Interviewer: This site on Lactobacillus 50S ribosomal protein L7 mixes acidic and basic side chains with exposed hydrocarbon. How does a nanobody cover such a surface without stranding charges away from water?

Designer: We can compare replacements, each made on the best design so far. All structures and binding outcomes here are computed rather than measured.

Interviewer: The target sequence is: MHNRKKIINFLGLIQRAGKIVSGTDLVVSSIKTGKVKLVIIASDLSKATRQEIEALAQKKGLPIIDEFSELEISQAIGKTRKVLAVSDLGFSKAIQKKLNEGV

The starting nanobody is: QVQLVESGGGLVQAGGSLRLSCAASGIQFSTMQAGWYRQAPGKERELVAGIGNTGSFPYYADSVKGRFTISRDNAKNTVYLQMNSLKPEDTAVYYCAAKRSRRRAGSYWGQGTQVTVSS

Numbering runs sequentially along each chain, with no antibody scheme. What does S101->K do in the binder's CDR3?

Designer: It is predicted to impair binding severely. Serine grazes the target's R4 and E72, and lysine leaves no reliable pose. A longer, positive side chain may be unwelcome beside that arginine.

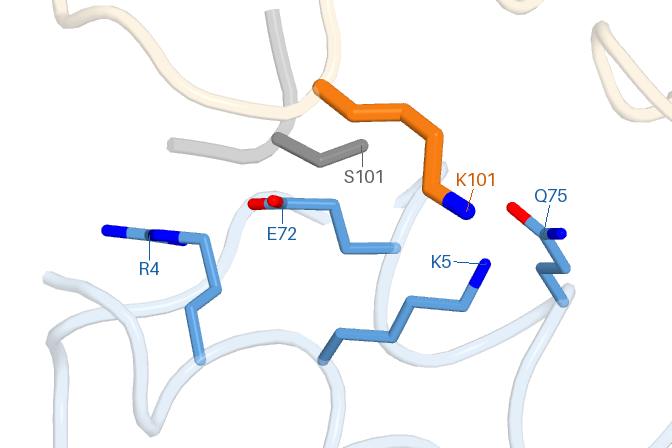
S101->K, with the old side chain gray, the new one orange, and target R4, K5, E72 and Q75 blue. Here and below, any dashes link polar atoms that lie close in one sampled model; the discussion ignores those that don't recur across predictions.

Interviewer: And next door, R102->L?

Designer: This too is predicted to impair binding greatly. The arginine only brushes target M1 and R4, which hardly explains why the mutant cannot be placed with confidence.

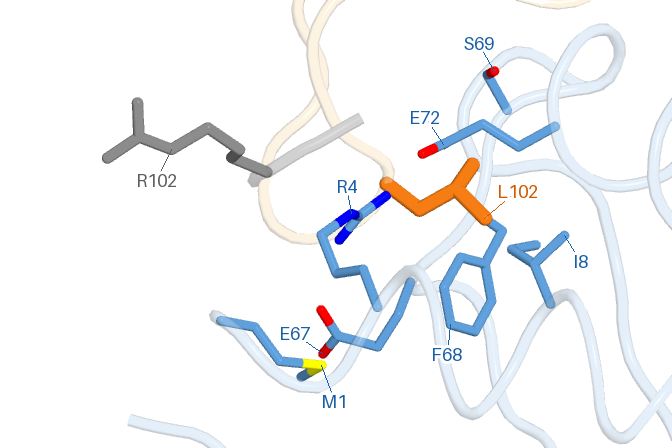
R102->L laid onto the earlier pose, near target M1, R4 and E72.

Interviewer: What about R102->D with R103->W?

Designer: Together they are predicted to impair binding sharply. Both arginines skim target R4, and the mutant has no dependable pose. Neither replacement can be blamed separately.

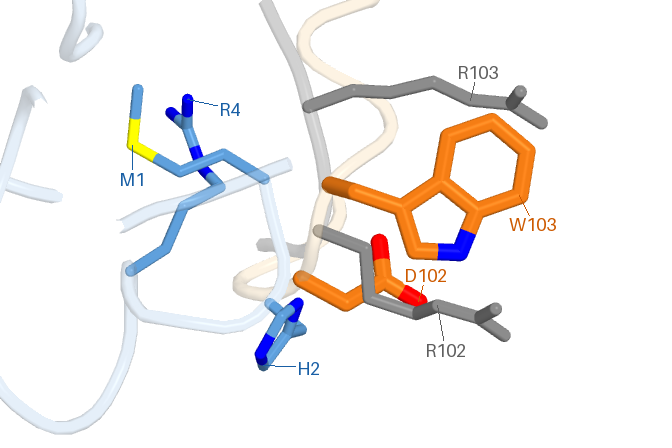
R102->D and R103->W laid onto the earlier pose, beside target M1, H2 and R4.

Interviewer: Further along CDR3, R104->T?

Designer: Binding is predicted to be badly impaired. Arginine forms a salt bridge with target E67, which short, neutral threonine cannot reproduce. That may be why no convincing complex emerges.

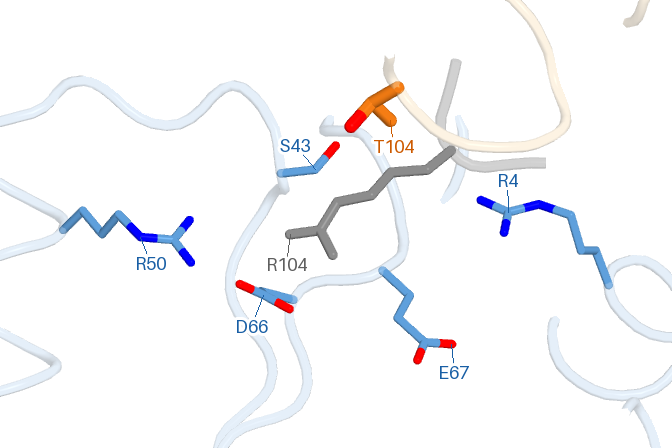
R104->T with target R4, D66 and E67.

Interviewer: In CDR2, what does Y59->G do?

Designer: It is predicted to impair binding heavily. Tyrosine lies against target S74, Q75, G78 and T80 and hydrogen-bonds to the backbone of L71. Glycine removes that whole surface, plausibly explaining why the pose becomes uncertain.

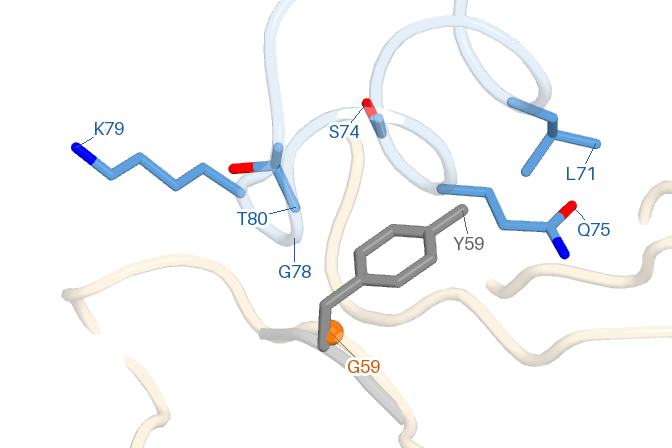
Y59->G laid onto the earlier pose, facing target L71, S74, Q75, G78 and T80.

Interviewer: And Q33->I in CDR1?

Designer: That is predicted to improve binding, and it is carried forward. Glutamine rests against target E72 and Q75, hydrogen-bonding to the latter. Isoleucine gives up that bond but keeps both neighbours and reaches target L71, a likely match for its hydrocarbon. Meanwhile the binder's G52 backbone gains a hydrogen bond to target Q75, and framework Y37 loses contact with the leucine.

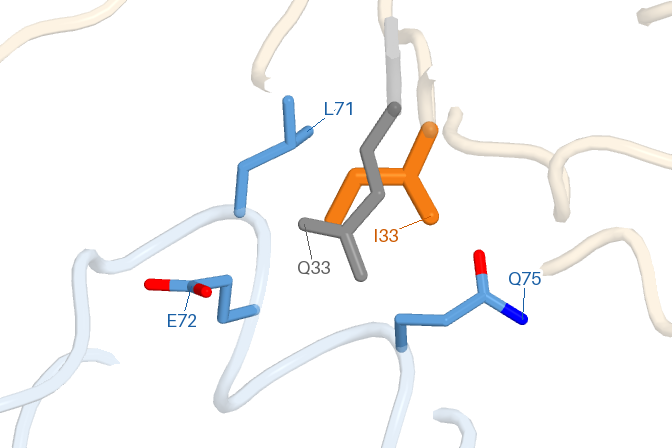
Q33->I beside target L71, E72 and Q75.

Interviewer: Back in CDR3, K99->V?

Designer: Binding is predicted to improve, making this the best design so far. Lysine contacts target S69 and E72 but holds its positive charge near R4. Valine sits against target L71 and E72, probably relieving repulsion while adding nonpolar contact.

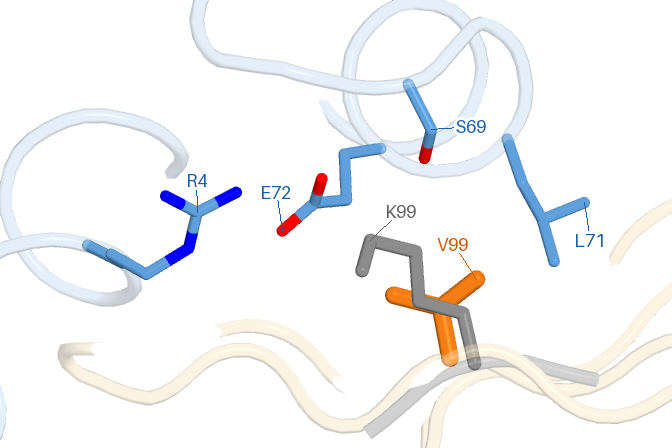
K99->V among target R4, S69, L71 and E72.

Interviewer: At the same position, V99->I?

Designer: It is predicted to impair binding, so valine stays. Both touch target L71 and E72. The contacts don't explain the difference, though the extra carbon may fit poorly.

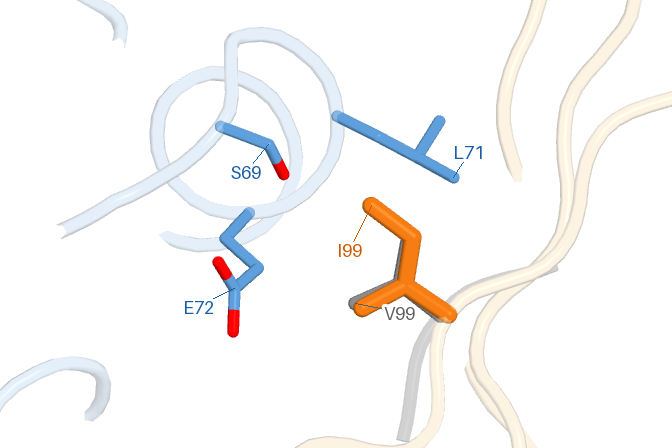
V99->I with target S69, L71 and E72.

Interviewer: How about F57->N in CDR2 with R102->E in CDR3?

Designer: The pair is predicted to improve binding, and both are kept. Position 57 hydrogen-bonds to target Q75 through its backbone either way. Position 102 shifts from glancing contact with target M1 and R4 to R4 and K5. Glutamate could suit those basic neighbours, but its contribution isn't isolated, and the earlier leucine and aspartate mutants suggest that removing the positive charge is not enough.

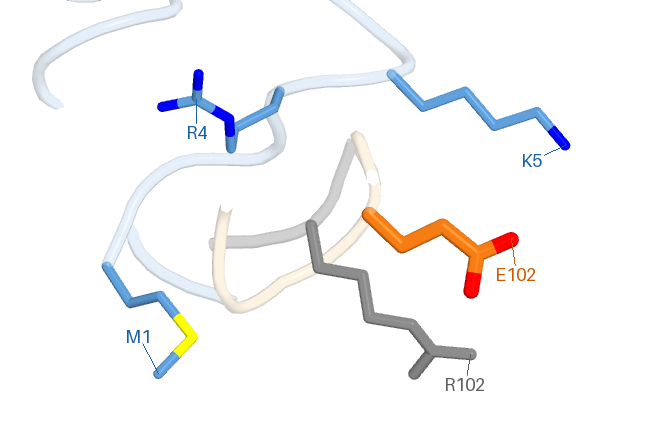
R102->E near target M1, R4 and K5.

Interviewer: What happens with R104->G?

Designer: Predicted binding is essentially unchanged, and arginine stays. By now it has no persistent target contact, while glycine just grazes target R4. With the original salt bridge already gone, there may be little to lose.

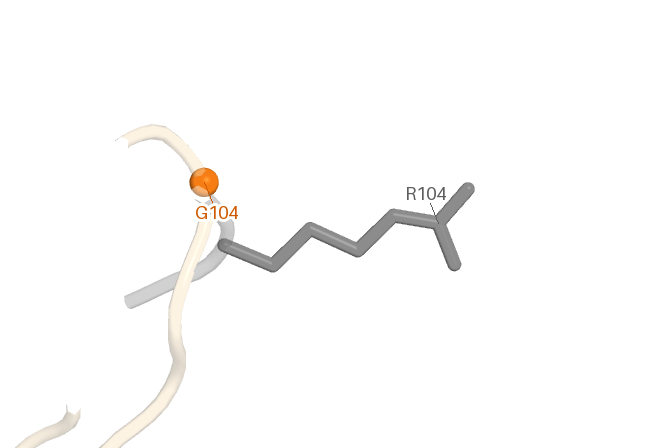
R104->G, with no target residue close enough to draw.

Interviewer: And R100->D with S107->P, both in CDR3?

Designer: They are predicted to improve binding and join the best design so far. Position 100 has no stable target contact before or after. Proline newly brushes target D44 and S69, and binder R104 settles against target R4. A less positive or stiffer loop might help, but the two effects can't be separated.

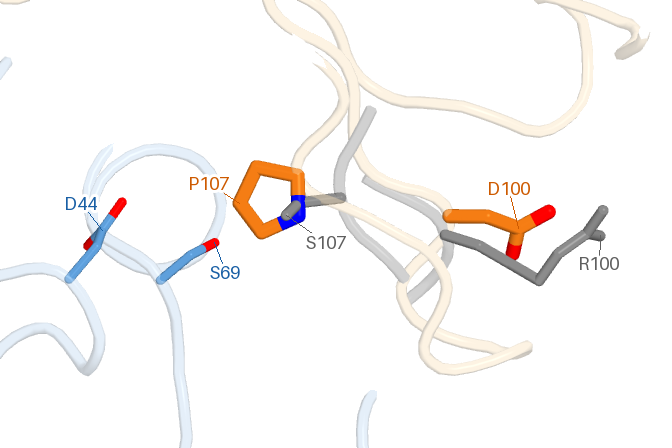
S107->P and R100->D with target D44 and S69.

Interviewer: Returning to CDR2, N57->E?

Designer: This is predicted to leave binding about level, so asparagine remains. The backbone hydrogen bond from position 57 to target Q75 survives, although the one from binder I51 is lost. A contact made by the main chain may tolerate different side chains.

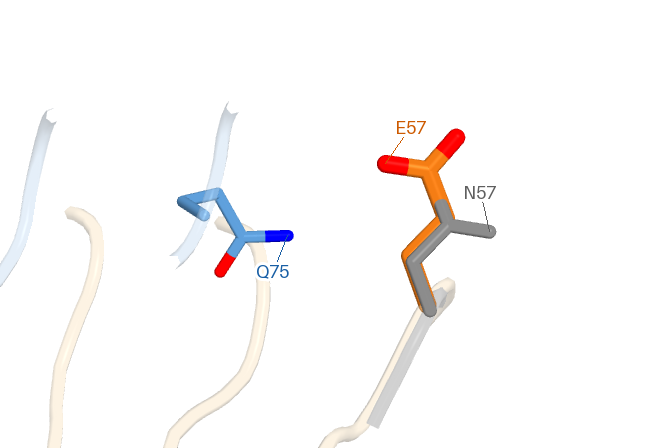
N57->E beside target Q75.

Interviewer: What of Y59->T together with E102->W?

Designer: This mutant is predicted to impair binding drastically. Tyrosine spans target S74, Q75 and G78 through T80, whereas threonine lies against only G78 and K79 and hydrogen-bonds to Q75. Tryptophan trades glutamate's contact with target K5 for a faint one with M1. Binder G50 and N57 gain hydrogen bonds to target Q75 as binder I51 loses its own. The new bonds apparently cannot offset the losses, though either replacement could be responsible.

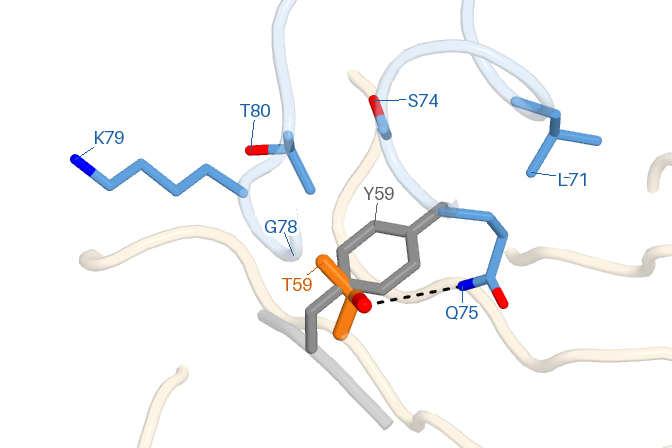
Y59->T facing target S74, Q75, G78, K79 and T80.

Interviewer: And G35->N in CDR1?

Designer: A large impairment of binding is predicted. Glycine lightly touches target L71, and asparagine yields no trustworthy pose. There may be no room for a polar side chain beside that leucine.

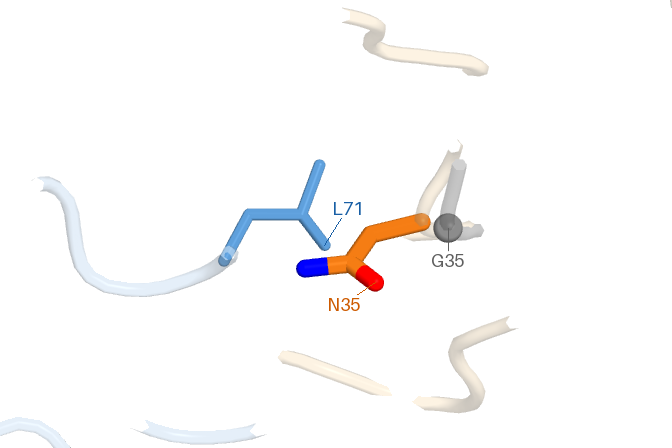
G35->N laid onto the earlier pose, next to target L71.

Interviewer: How does E102->D fare?

Designer: It makes little difference to predicted binding, and glutamate is retained. Both acids lie against target K5, suggesting that their exact length matters little.

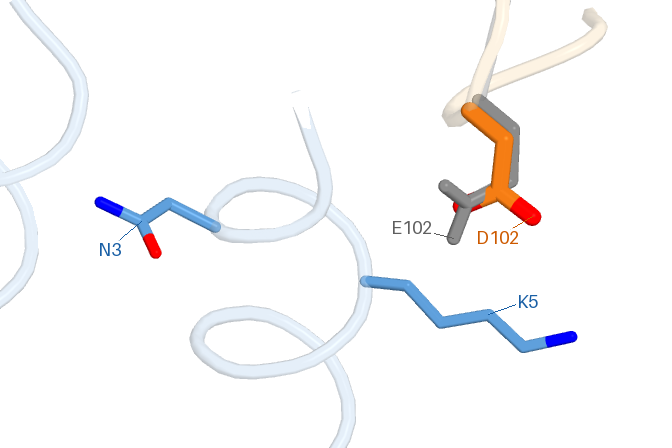
E102->D with target N3 and K5.

Interviewer: What about V99->Y?

Designer: Tyrosine is predicted to impair binding. It keeps valine's contact with target E72 but loses L71, and the binder's I51 backbone lets go of target Q75. Since lysine and isoleucine also trail valine, the space seems to suit something small and nonpolar.

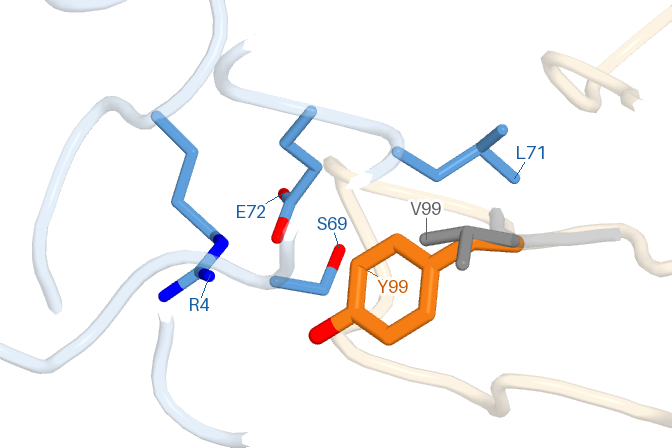
V99->Y among target R4, S69, L71 and E72.

Interviewer: And A34->L in CDR1 with S101->R in CDR3?

Designer: The combination is predicted to impair binding. Position 34 only skims target L71 either way. Serine now hydrogen-bonds to target E72 and, through its backbone, to R4, and arginine exchanges both for a bond to target N9. Binder Y37 regains target L71, but binder I51 and N57 lose their backbone bonds to target Q75. As with lysine earlier, a long cation may fit poorly at 101, though the leucine could contribute.

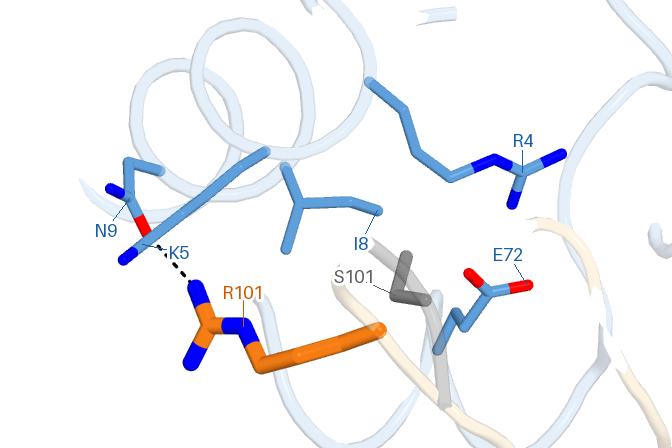
S101->R near target R4, K5, N9 and E72.

Interviewer: What does G35->Q with R104->H do?

Designer: It is predicted to impair binding profoundly, leaving no credible pose. Beforehand, glycine grazes target L71, while arginine hydrogen-bonds to target H2 and leans on R4 despite their like charges. Crowding at 35 would agree with the asparagine result, but histidine's share is unknown.

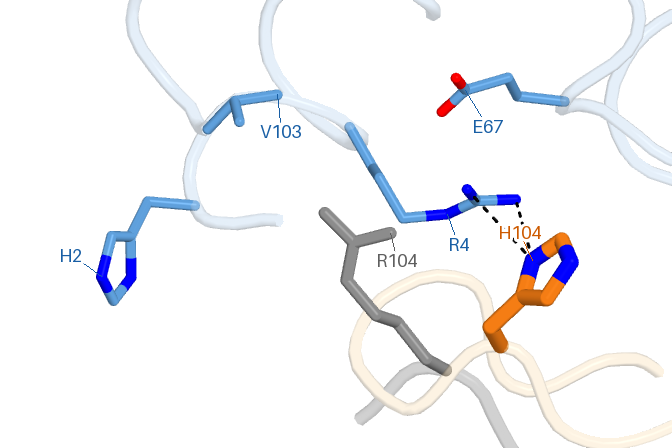
R104->H with target H2, R4 and E67.

Interviewer: Which design comes out best overall?

Designer: The one carrying Q33->I, F57->N, K99->V, R100->D, R102->E and S107->P. It has a confidently modelled interface and is predicted to bind far better than the start. Its sequence is: QVQLVESGGGLVQAGGSLRLSCAASGIQFSTMIAGWYRQAPGKERELVAGIGNTGSNPYYADSVKGRFTISRDNAKNTVYLQMNSLKPEDTAVYYCAAVDSERRAGPYWGQGTQVTVSS

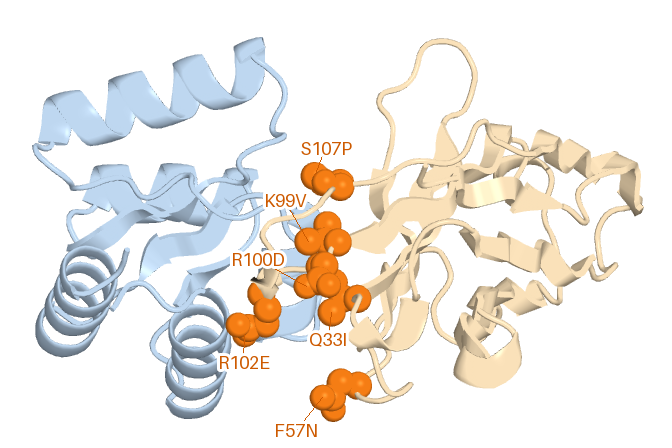
The final complex, with the target pale blue, the binder pale orange and the changed side chains as orange spheres.

Interviewer: So what does this target want from a binder?

Designer: The predictions favor compact nonpolar side chains against target L71 and E72, with isoleucine at binder position 33, valine at 99 and glycine left at 35. They favor tyrosine's broad ring at 59, across the target's S74 to T80 stretch, and backbone hydrogen bonds from binder 51, 52 and 57 to target Q75. In the framework, which goes untested, Y37 hydrogen-bonds to target E70, L47 covers target E70, L71 and T80, and E44 pairs with target K82.

Near the target's basic N-terminus, they favor a small hydrogen-bonding serine at 101 and accept either acid at 102, within a less positive CDR3. They argue against anything larger than valine at 99, amide side chains at 35, long cations at 101 and shrinking the ring at 59. Removing arginines indiscriminately is also risky, since the predicted cost seems to depend on the substitute and on the rest of the interface.